# Side-chain swaps in a minibinder against an Enterococcus ImmA/IrrE family metallo-endopeptidase

The target was an ImmA/IrrE family metallo-endopeptidase from Enterococcus.

Target sequence: MNDFEALLDEVSSEVPVIESPILAKGYEGLYKDNYIFLEKSLSDVRKKEMLMEEYGHHKTSVGTIINYDTPESRKQEARARRVSLEALVSLDKLVECSFAGLKNKFECAEYLNVSVDTLSDAISHYSAKFGPTYLHKGYLLHFDSDSIMVLKTGK

Starting binder sequence: SIVEKLMELIDVVMRLLEDNGYPEVRIIDFSDNGKETSEESSEERMMKLLAVLERELEEQEEEESQ

Here is the predicted structure of the unmutated complex.
């Protein structure tokens, strides 16, 4: 069972997930009427990422999802994206990646079983959220423009 | 306080810069070519981190003095 199939089993216990040809309608994923739709032709890695994002909408929705382009709709998408990025690429996983001997974003993305774009987005998200440095559980993370440095602070 | 935390981190980085052993530092290259981490030494990157922390400390001290 791969990561997508495991996530699908977990999410399906809470909300129905339908794999269908929604790309023709301009979507890779969609959360509507308490259903999650995923584009059938996506890779399993990409399906995992889209499933996490649509599940983020389910978890953060307290009312009707706004389906047209408004400031409120863009805020909903951004919130769901941030929640999904942190779930897909946690700070614990970044530390693990750093000390697994991985040298670049391609190796880290493969190790974490996410797309390189998702990993880059997560790093940008954390840099914007925390600034150039952040202390996480005895590790100092420094977000440079082209690299991450992880420093074990003395334990 | 934020100032005390920044001073602690600066002390940690300075202590590690003084050590000649293998550091507890890891660097992952996120550039599009995927090649640059081996070219810049850990010491050079730690010096850059120290500069960032010192600048943050100066900014925080200016805010608290108001």
């Amino acid at each position: 069972m791969n990561d997508f199939e495991a996530l699908l089993d977990e999410v399906s216990s809470e909300v129905p997930v339908i794999e269908s040809p929604i790309l023709a309608k301009g979507y890779e994923g969609l959360y509507k009427d308490n259903y999650i739709f995923l584009e059938k032709s996506l890779s399993d890695v990409r399906k995992k990422e889209m499933l996490m994002e649509e599940y983020g909408h389910h978890k953060t929705s307290v009312g009707t999802i706004i389906n047209y382009d408004t400031p409120e709709s863009r805020k909903q998408e951004a919130r769901a994206r941030r929640v999904s990025l942190e779930a897909l690429v946690s700070l614990d996983k970044l530390v693990e990646c750093s000390f697994a001997g991985l040298k670049n974003k391609f190796e880290c993305a493969e190790y974490l079983n996410v797309s390189v774009d998702t990993l880059s987005d997560a790093i940008s998200h954390y840099s914007a959220k925390f600034g150039p440095t952040y202390l996480h559980k005895g590790y100092l993370l420094h977000f440079d423009s082209d690299s991450i440095m992880v420093l074990k602070t003395g334990k | 306080s934020i100032v005390e935390k920044l001073m602690e981190l600066i002390d940690v980085v300075m202590r590690l810069l003084e050590d000649n052993g293998y550091p507890e530092v890891r660097i992952i290259d996120f550039s599009d070519n995927g090649k640059e981490t081996s070219e810049e030494s850990s010491e050079e990157r730690m010096m850059k981190l120290l500069a960032v922390l010192e600048r943050e400390l100066e900014e925080q001290e200016e805010e608290e003095s108001q």

All structures and binding outcomes described here were computed, and none was measured.

## Candidate 1: Phe30Met

Phe30Met was predicted to be beneficial relative to the starting design, and this candidate became the incumbent, the design on which further swaps were made. In a binder loop, Phe30 had rested against target Lys105, Leu119, Ile123 and Ile148. Met30 gave up Leu119 but kept the others, along with a main-chain hydrogen bond to target Asp146. It added packing with target Asp146 and Ser147 and a backbone hydrogen bond to Lys105.

A flexible hydrophobic chain may have fitted this site better than a rigid ring. Contacts also shifted elsewhere: binder Leu9, Leu16 and Met46 gained packing, Leu49 lost some, and Ser31 and Arg45 lost hydrogen bonds.

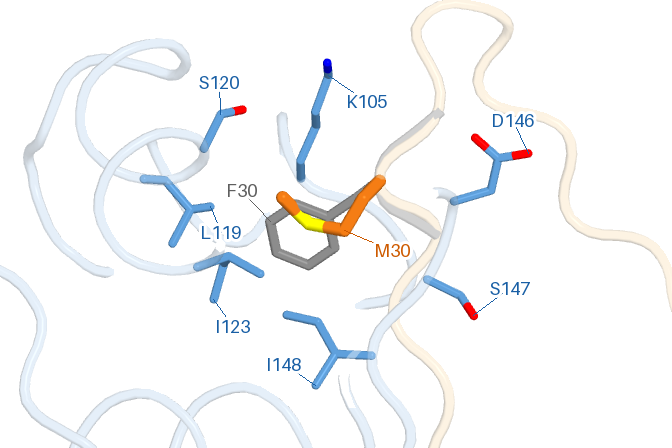
Phe30Met, with the old side chain in gray, the new one in orange and target residues including Lys105, Ile123 and Ile148 in blue. Here and below, any dashes link polar atoms that lie close in one sampled model; the description keeps to bonds found in a majority of the models.

## Candidate 2: Glu56Arg

The prediction for Glu56Arg was neutral, so the incumbent stayed. Glu56, in the binder's second helix, had only grazed target Pro132, and Arg56 found no lasting partner. With so little contact, even reversing the charge apparently mattered little.

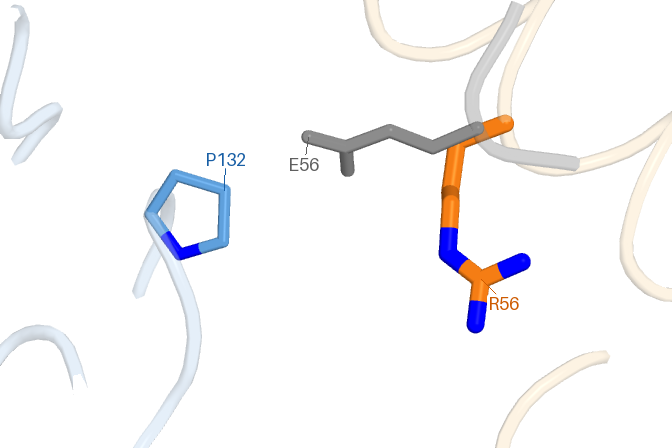
Glu56Arg shown with target Pro132.

## Candidate 3: Asp29Gly

Asp29Gly was predicted to be strongly deleterious and was discarded. In the binder's strand, Asp29 had formed main-chain hydrogen bonds with target Lys103 and Lys105 and lain against Asn104. The variant could not be placed reliably on the target. Glycine can make the same backbone bonds, so its flexibility may have been the problem, loosening the strand that presented them.

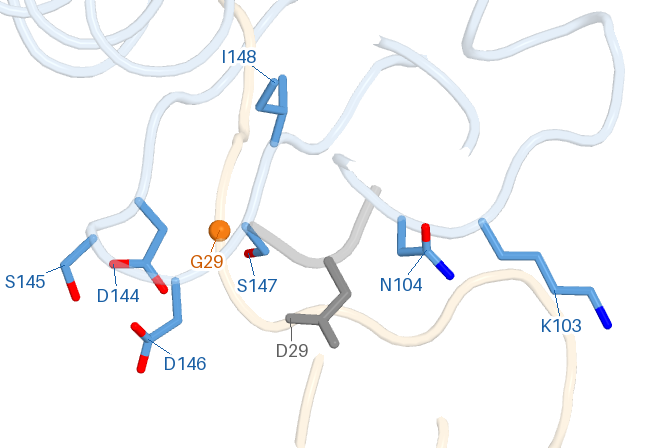
Asp29Gly laid onto the incumbent's pose, with target Lys103, Asn104 and Asp146.

## Candidate 4: Leu16Tyr + Asp29Thr + Ser31Tyr

Together, Leu16Tyr + Asp29Thr + Ser31Tyr were predicted to be highly deleterious, and none was kept. Leu16, in the binder's first helix, had touched target Leu151 and Thr153, while Asp29 paired with the target backbone and loop residue Ser31 brushed target Lys105, Phe106 and Asp146. No dependable binding arrangement emerged. Either tyrosine might have crowded its surroundings, but the swaps could not be judged separately.

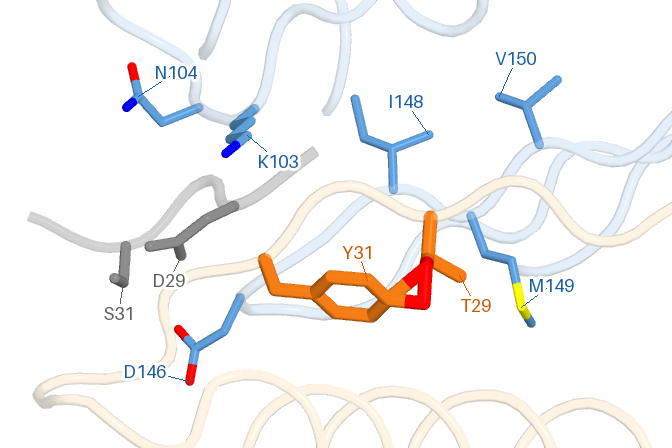
Asp29Thr and Ser31Tyr overlaid on the incumbent's pose, with target Lys103, Asn104 and Asp146.

## Candidate 5: Leu16Pro + Met30Gln

Leu16Pro + Met30Gln drew a strongly deleterious prediction, leaving the incumbent in place. Binder Leu16 had met target Leu151 and Thr153, and Met30 had reached target Ile123 and Ile148; where their replacements sat was uncertain. Proline tends to break helices, and glutamine puts a polar amide where methionine offers a nonpolar tip. Either could have caused the loss.

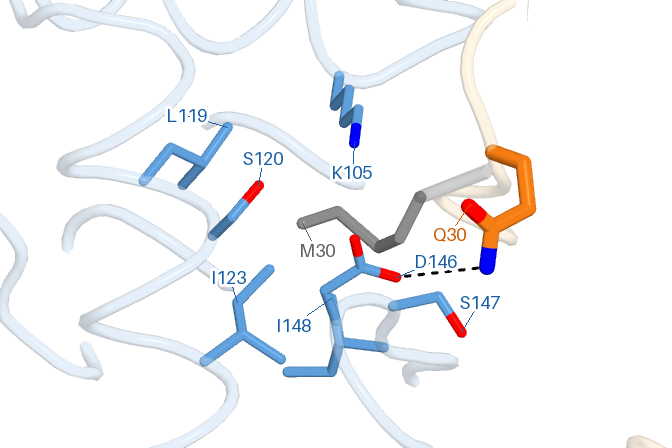
Met30Gln shown with target Lys105, Leu119, Ile123 and Ile148.

## Candidate 6: Arg26Lys + Asp29Ser

The strand swaps Arg26Lys + Asp29Ser were predicted to be neutral and were not adopted. Like arginine, binder Lys26 lay against target Ser98 and Phe99 and bonded to the backbone of Val150. Binder Ser29 preserved the main-chain bonds to target Lys103 and Lys105 and the contact with Asn104. This suggested that position 29 needed a suitable backbone shape more than a negative charge, consistent with the glycine result.

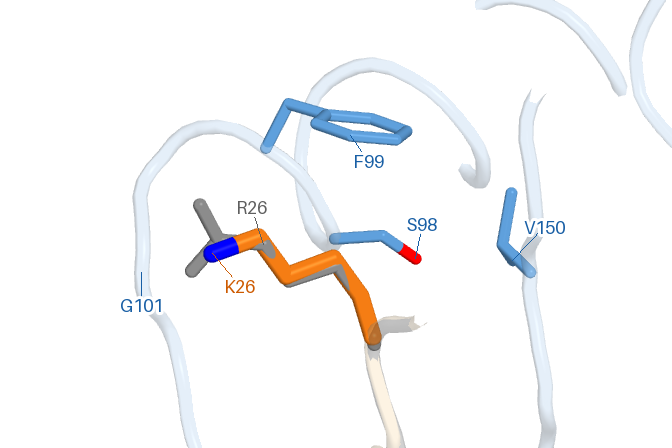
Arg26Lys shown with target Ser98, Phe99 and Val150.

## Candidate 7: Glu24Asp + Glu56Gln + Glu63Arg

Glu24Asp + Glu56Gln + Glu63Arg was predicted to be beneficial, and all three swaps joined Met30 in the incumbent. Binder loop residue 24 touched target Phe99 both before and after. In the second helix, position 56 still only skimmed target Pro132, and position 63 remained without a stable partner. Binder Leu49 lost its contact with target Met149.

These contacts did not explain the gain. The binder's reduced negative charge might have helped, but no single swap could be credited.

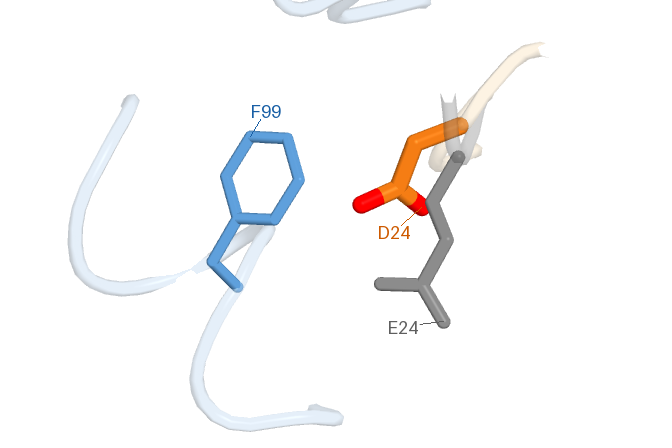
Glu24Asp shown with target Phe99.

## Candidate 8: Glu8Lys + Asp24Thr + Val25Leu

For Glu8Lys + Asp24Thr + Val25Leu, the predicted effect was severely deleterious, and the incumbent stood. Binder Glu8, in the first helix, had made only glancing contact with target Leu135. Binder Asp24 had leaned on target Phe99, and strand residue Val25 on target Met149 and Leu151. The variant had no trustworthy placement. Leucine is larger than valine and favors strands less, a possible cause that these combined swaps did not isolate.

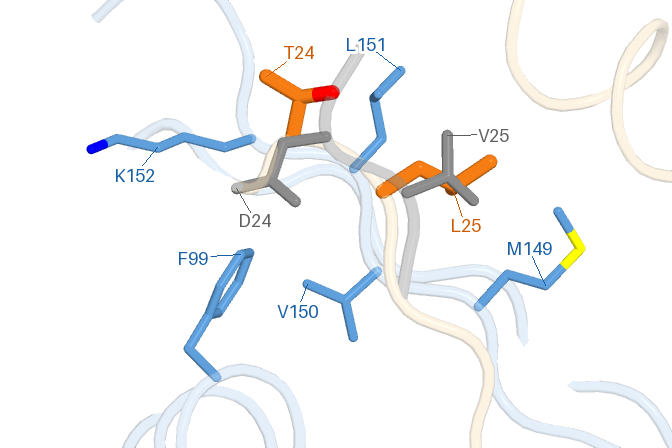
Asp24Thr and Val25Leu shown with target Phe99, Met149 and Leu151.

## Candidate 9: Met30Tyr

On its own, Met30Tyr was predicted to be strongly deleterious, so methionine remained. Binder Met30 had nestled against target Ile123, Ile148 and their neighbors, whereas the tyrosine variant's position was unresolved. Phenylalanine had been accommodated in the starting design, so the ring alone seemed an unlikely cause. The added hydroxyl may have been too long or too polar for this largely hydrophobic site.

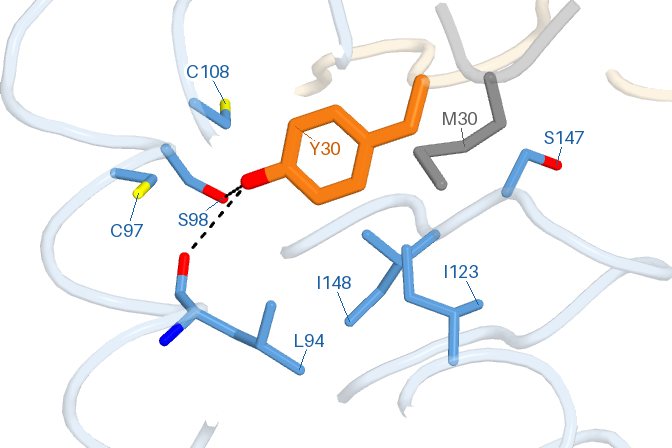
Met30Tyr shown with target Leu94, Cys108, Ile123 and Ile148.

## Candidate 10: Asp24Arg + Arg26Phe

Asp24Arg + Arg26Phe was rejected after a highly deleterious prediction. Both original binder residues had contacted target Phe99, and Arg26 had also touched Ser98 and paired with the backbone of Val150. No reliable complex was obtained for comparison. The loop's reversed charge or the strand's new rigid ring could have been responsible; offering an aromatic partner to target Phe99 did not rescue the pair.

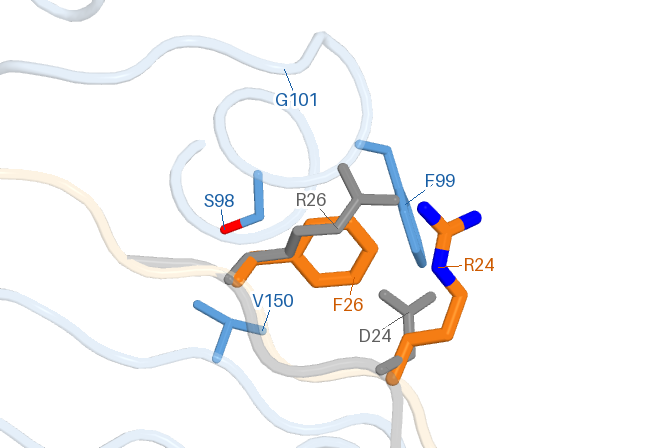
Asp24Arg and Arg26Phe shown with target Ser98, Phe99 and Val150.

## Candidate 11: Leu53Phe

Leu53Phe was predicted to be markedly deleterious and was dropped. In the binder's second helix, Leu53 had sat against target Thr133. Phe53 retained that contact and also reached target Leu140, so the contacts did not account for the large loss. The ring may have strained nearby packing, a reminder that touching more of the target need not improve a design.

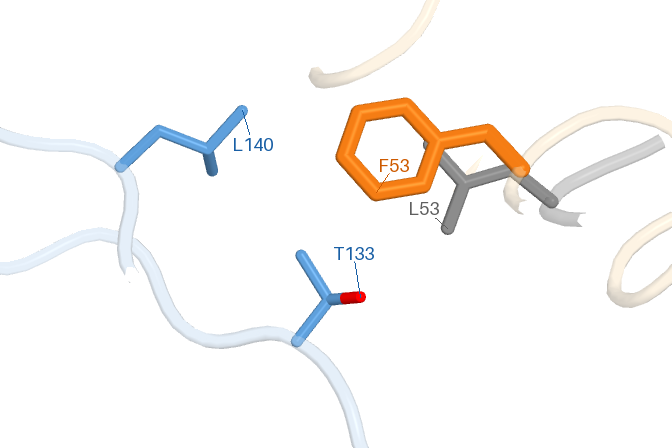
Leu53Phe shown with target Thr133 and Leu140.

## Candidate 12: Lys5Tyr + Met30Arg + Leu49Thr

The combination Lys5Tyr + Met30Arg + Leu49Thr was predicted to be severely deleterious and went no further. Binder Lys5, in the first helix, had lacked a consistent target contact, while Leu49, in the second, had met target His142. The variant's binding geometry was uncertain. Arginine would have brought a charge toward target Ile123 and Ile148, where Met30 had sat, and threonine would have shortened a hydrophobic helix side chain. Both were plausible costs, though neither was tested alone.

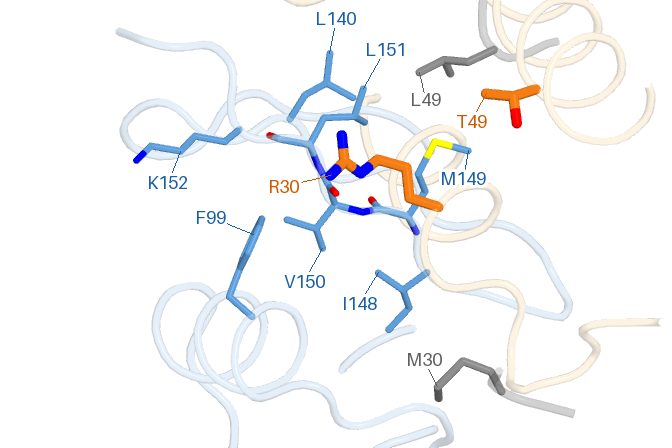
Met30Arg and Leu49Thr laid onto the incumbent's pose, with target Leu140, Ile148 and Met149.

## Candidate 13: Ser31Ala + Asp32Phe

With Ser31Ala + Asp32Phe, the prediction was strongly deleterious, and the incumbent was retained. In this binder loop, Ser31 had made only marginal contacts, but Asp32 had formed a salt bridge with target Lys105. Phenylalanine cannot supply that charge pairing. Its loss was a likely contributor, although the variant could not be positioned with confidence and the alanine might also have mattered.

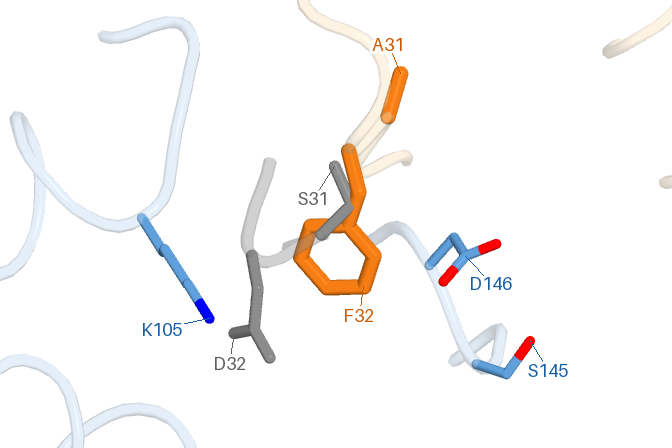
Ser31Ala and Asp32Phe overlaid on the incumbent's pose, with target Lys105, Ser145 and Asp146.

## Candidate 14: Val25Ala

Val25Ala was predicted to be highly deleterious and was set aside. From the binder's strand, Val25 had spanned target Met149 and Leu151, whereas Ala25 reached only Leu151. Binder Leu49 regained contact with target Met149, evidently without compensating. Together with the leucine-containing candidate 8, this hinted that valine's size and strand preference suited the position closely.

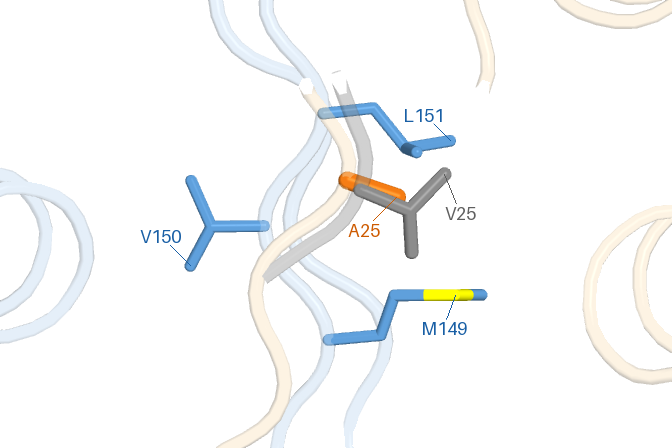
Val25Ala shown with target Met149, Val150 and Leu151.

## Candidate 15: Ser42Thr + Val52Thr

In the binder's second helix, Ser42Thr + Val52Thr was predicted to be beneficial, and both swaps entered the incumbent. Position 42 had no persistent target contact in either form. Val52 had just brushed target His142, while Thr52 settled against target Pro132. Binder Leu49 gained target Met149 and Leu151, and binder Ile28 exchanged target Cys97 for Lys103.

Threonine resembles valine in shape but carries a hydroxyl, which may have suited a partly exposed position and allowed the helix to sit better. A contribution from Thr42 could not be excluded.

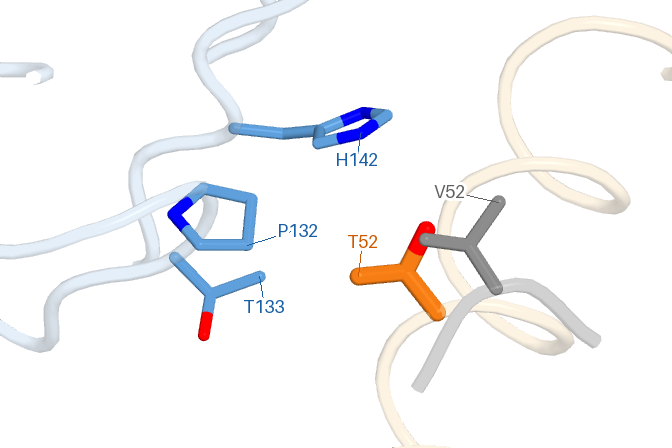
Val52Thr shown with target Pro132, Thr133 and His142.

## Candidate 16: Ile28Glu + Met30Thr + Leu53Tyr

Ile28Glu + Met30Thr + Leu53Tyr was predicted to be strongly deleterious and did not replace the incumbent. Binder strand residue Ile28 had fitted among target Ser98, Lys103, Asn104 and Cys108 while bonding to the backbone of Ile148. Binder Met30 had reached target Ile123, and Leu53 target Thr133. No convincing placement was found. A buried charge at 28, a short polar residue at 30 or a bulky ring at 53 could each have hurt.

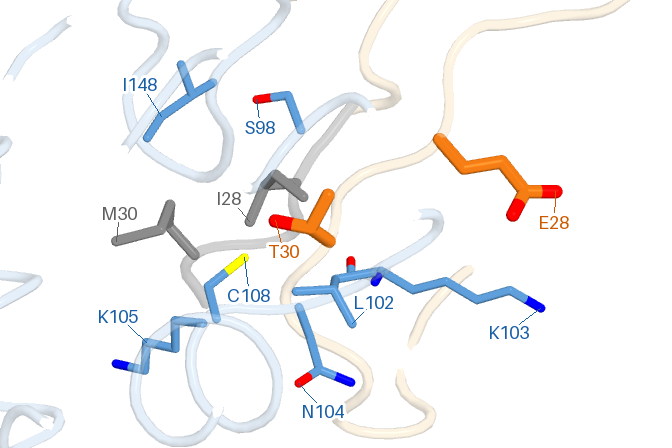
Ile28Glu and Met30Thr laid onto the incumbent's pose, with target Ser98, Asn104, Cys108 and Ile148.

## The final design

The best design was candidate 15, carrying Glu24Asp + Phe30Met + Ser42Thr + Val52Thr + Glu56Gln + Glu63Arg. Together these swaps were predicted to be strongly beneficial relative to the start, and the interface was modelled with confidence.

Final binder sequence: SIVEKLMELIDVVMRLLEDNGYPDVRIIDMSDNGKETSEESTEERMMKLLATLERQLEEQEERESQ

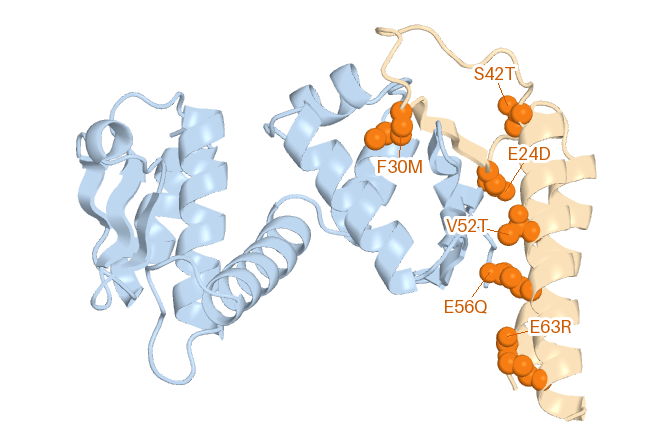
The whole final complex, with the target in pale blue, the binder in pale orange and side chains that differ from the start as orange spheres.

## What the predictions favored

The predictions favored a binder whose residues 24 to 30 formed main-chain hydrogen bonds with target Lys152, Val150, Ile148 and Asp146 on one side and Lys103 and Lys105 on the other. Hydrophobic side chains accompanied this pairing: Val25 against target Met149 and Leu151, Ile27 against Met149, Ile28 against Cys108, and the flexible Met30 against Ile123 and Ile148. Binder position 26 accepted a long basic residue, arginine or lysine, and position 29 a small polar one, aspartate or serine.

Around this segment, binder Leu9, Leu16 and Leu49 covered hydrophobic residues on the target's strands, while Thr52 and Leu53 met target Pro132 and Thr133. Salt bridges joined binder Asp32 to target Lys105 and binder Lys48 to target Asp144.

The clearest swaps to avoid, each tested alone, were alanine at 25, glycine at 29, tyrosine at 30 and phenylalanine at 53. Combined swaps argued more tentatively against proline in the first helix, polar or charged residues at 28 and 30, and removal of the acid at 32.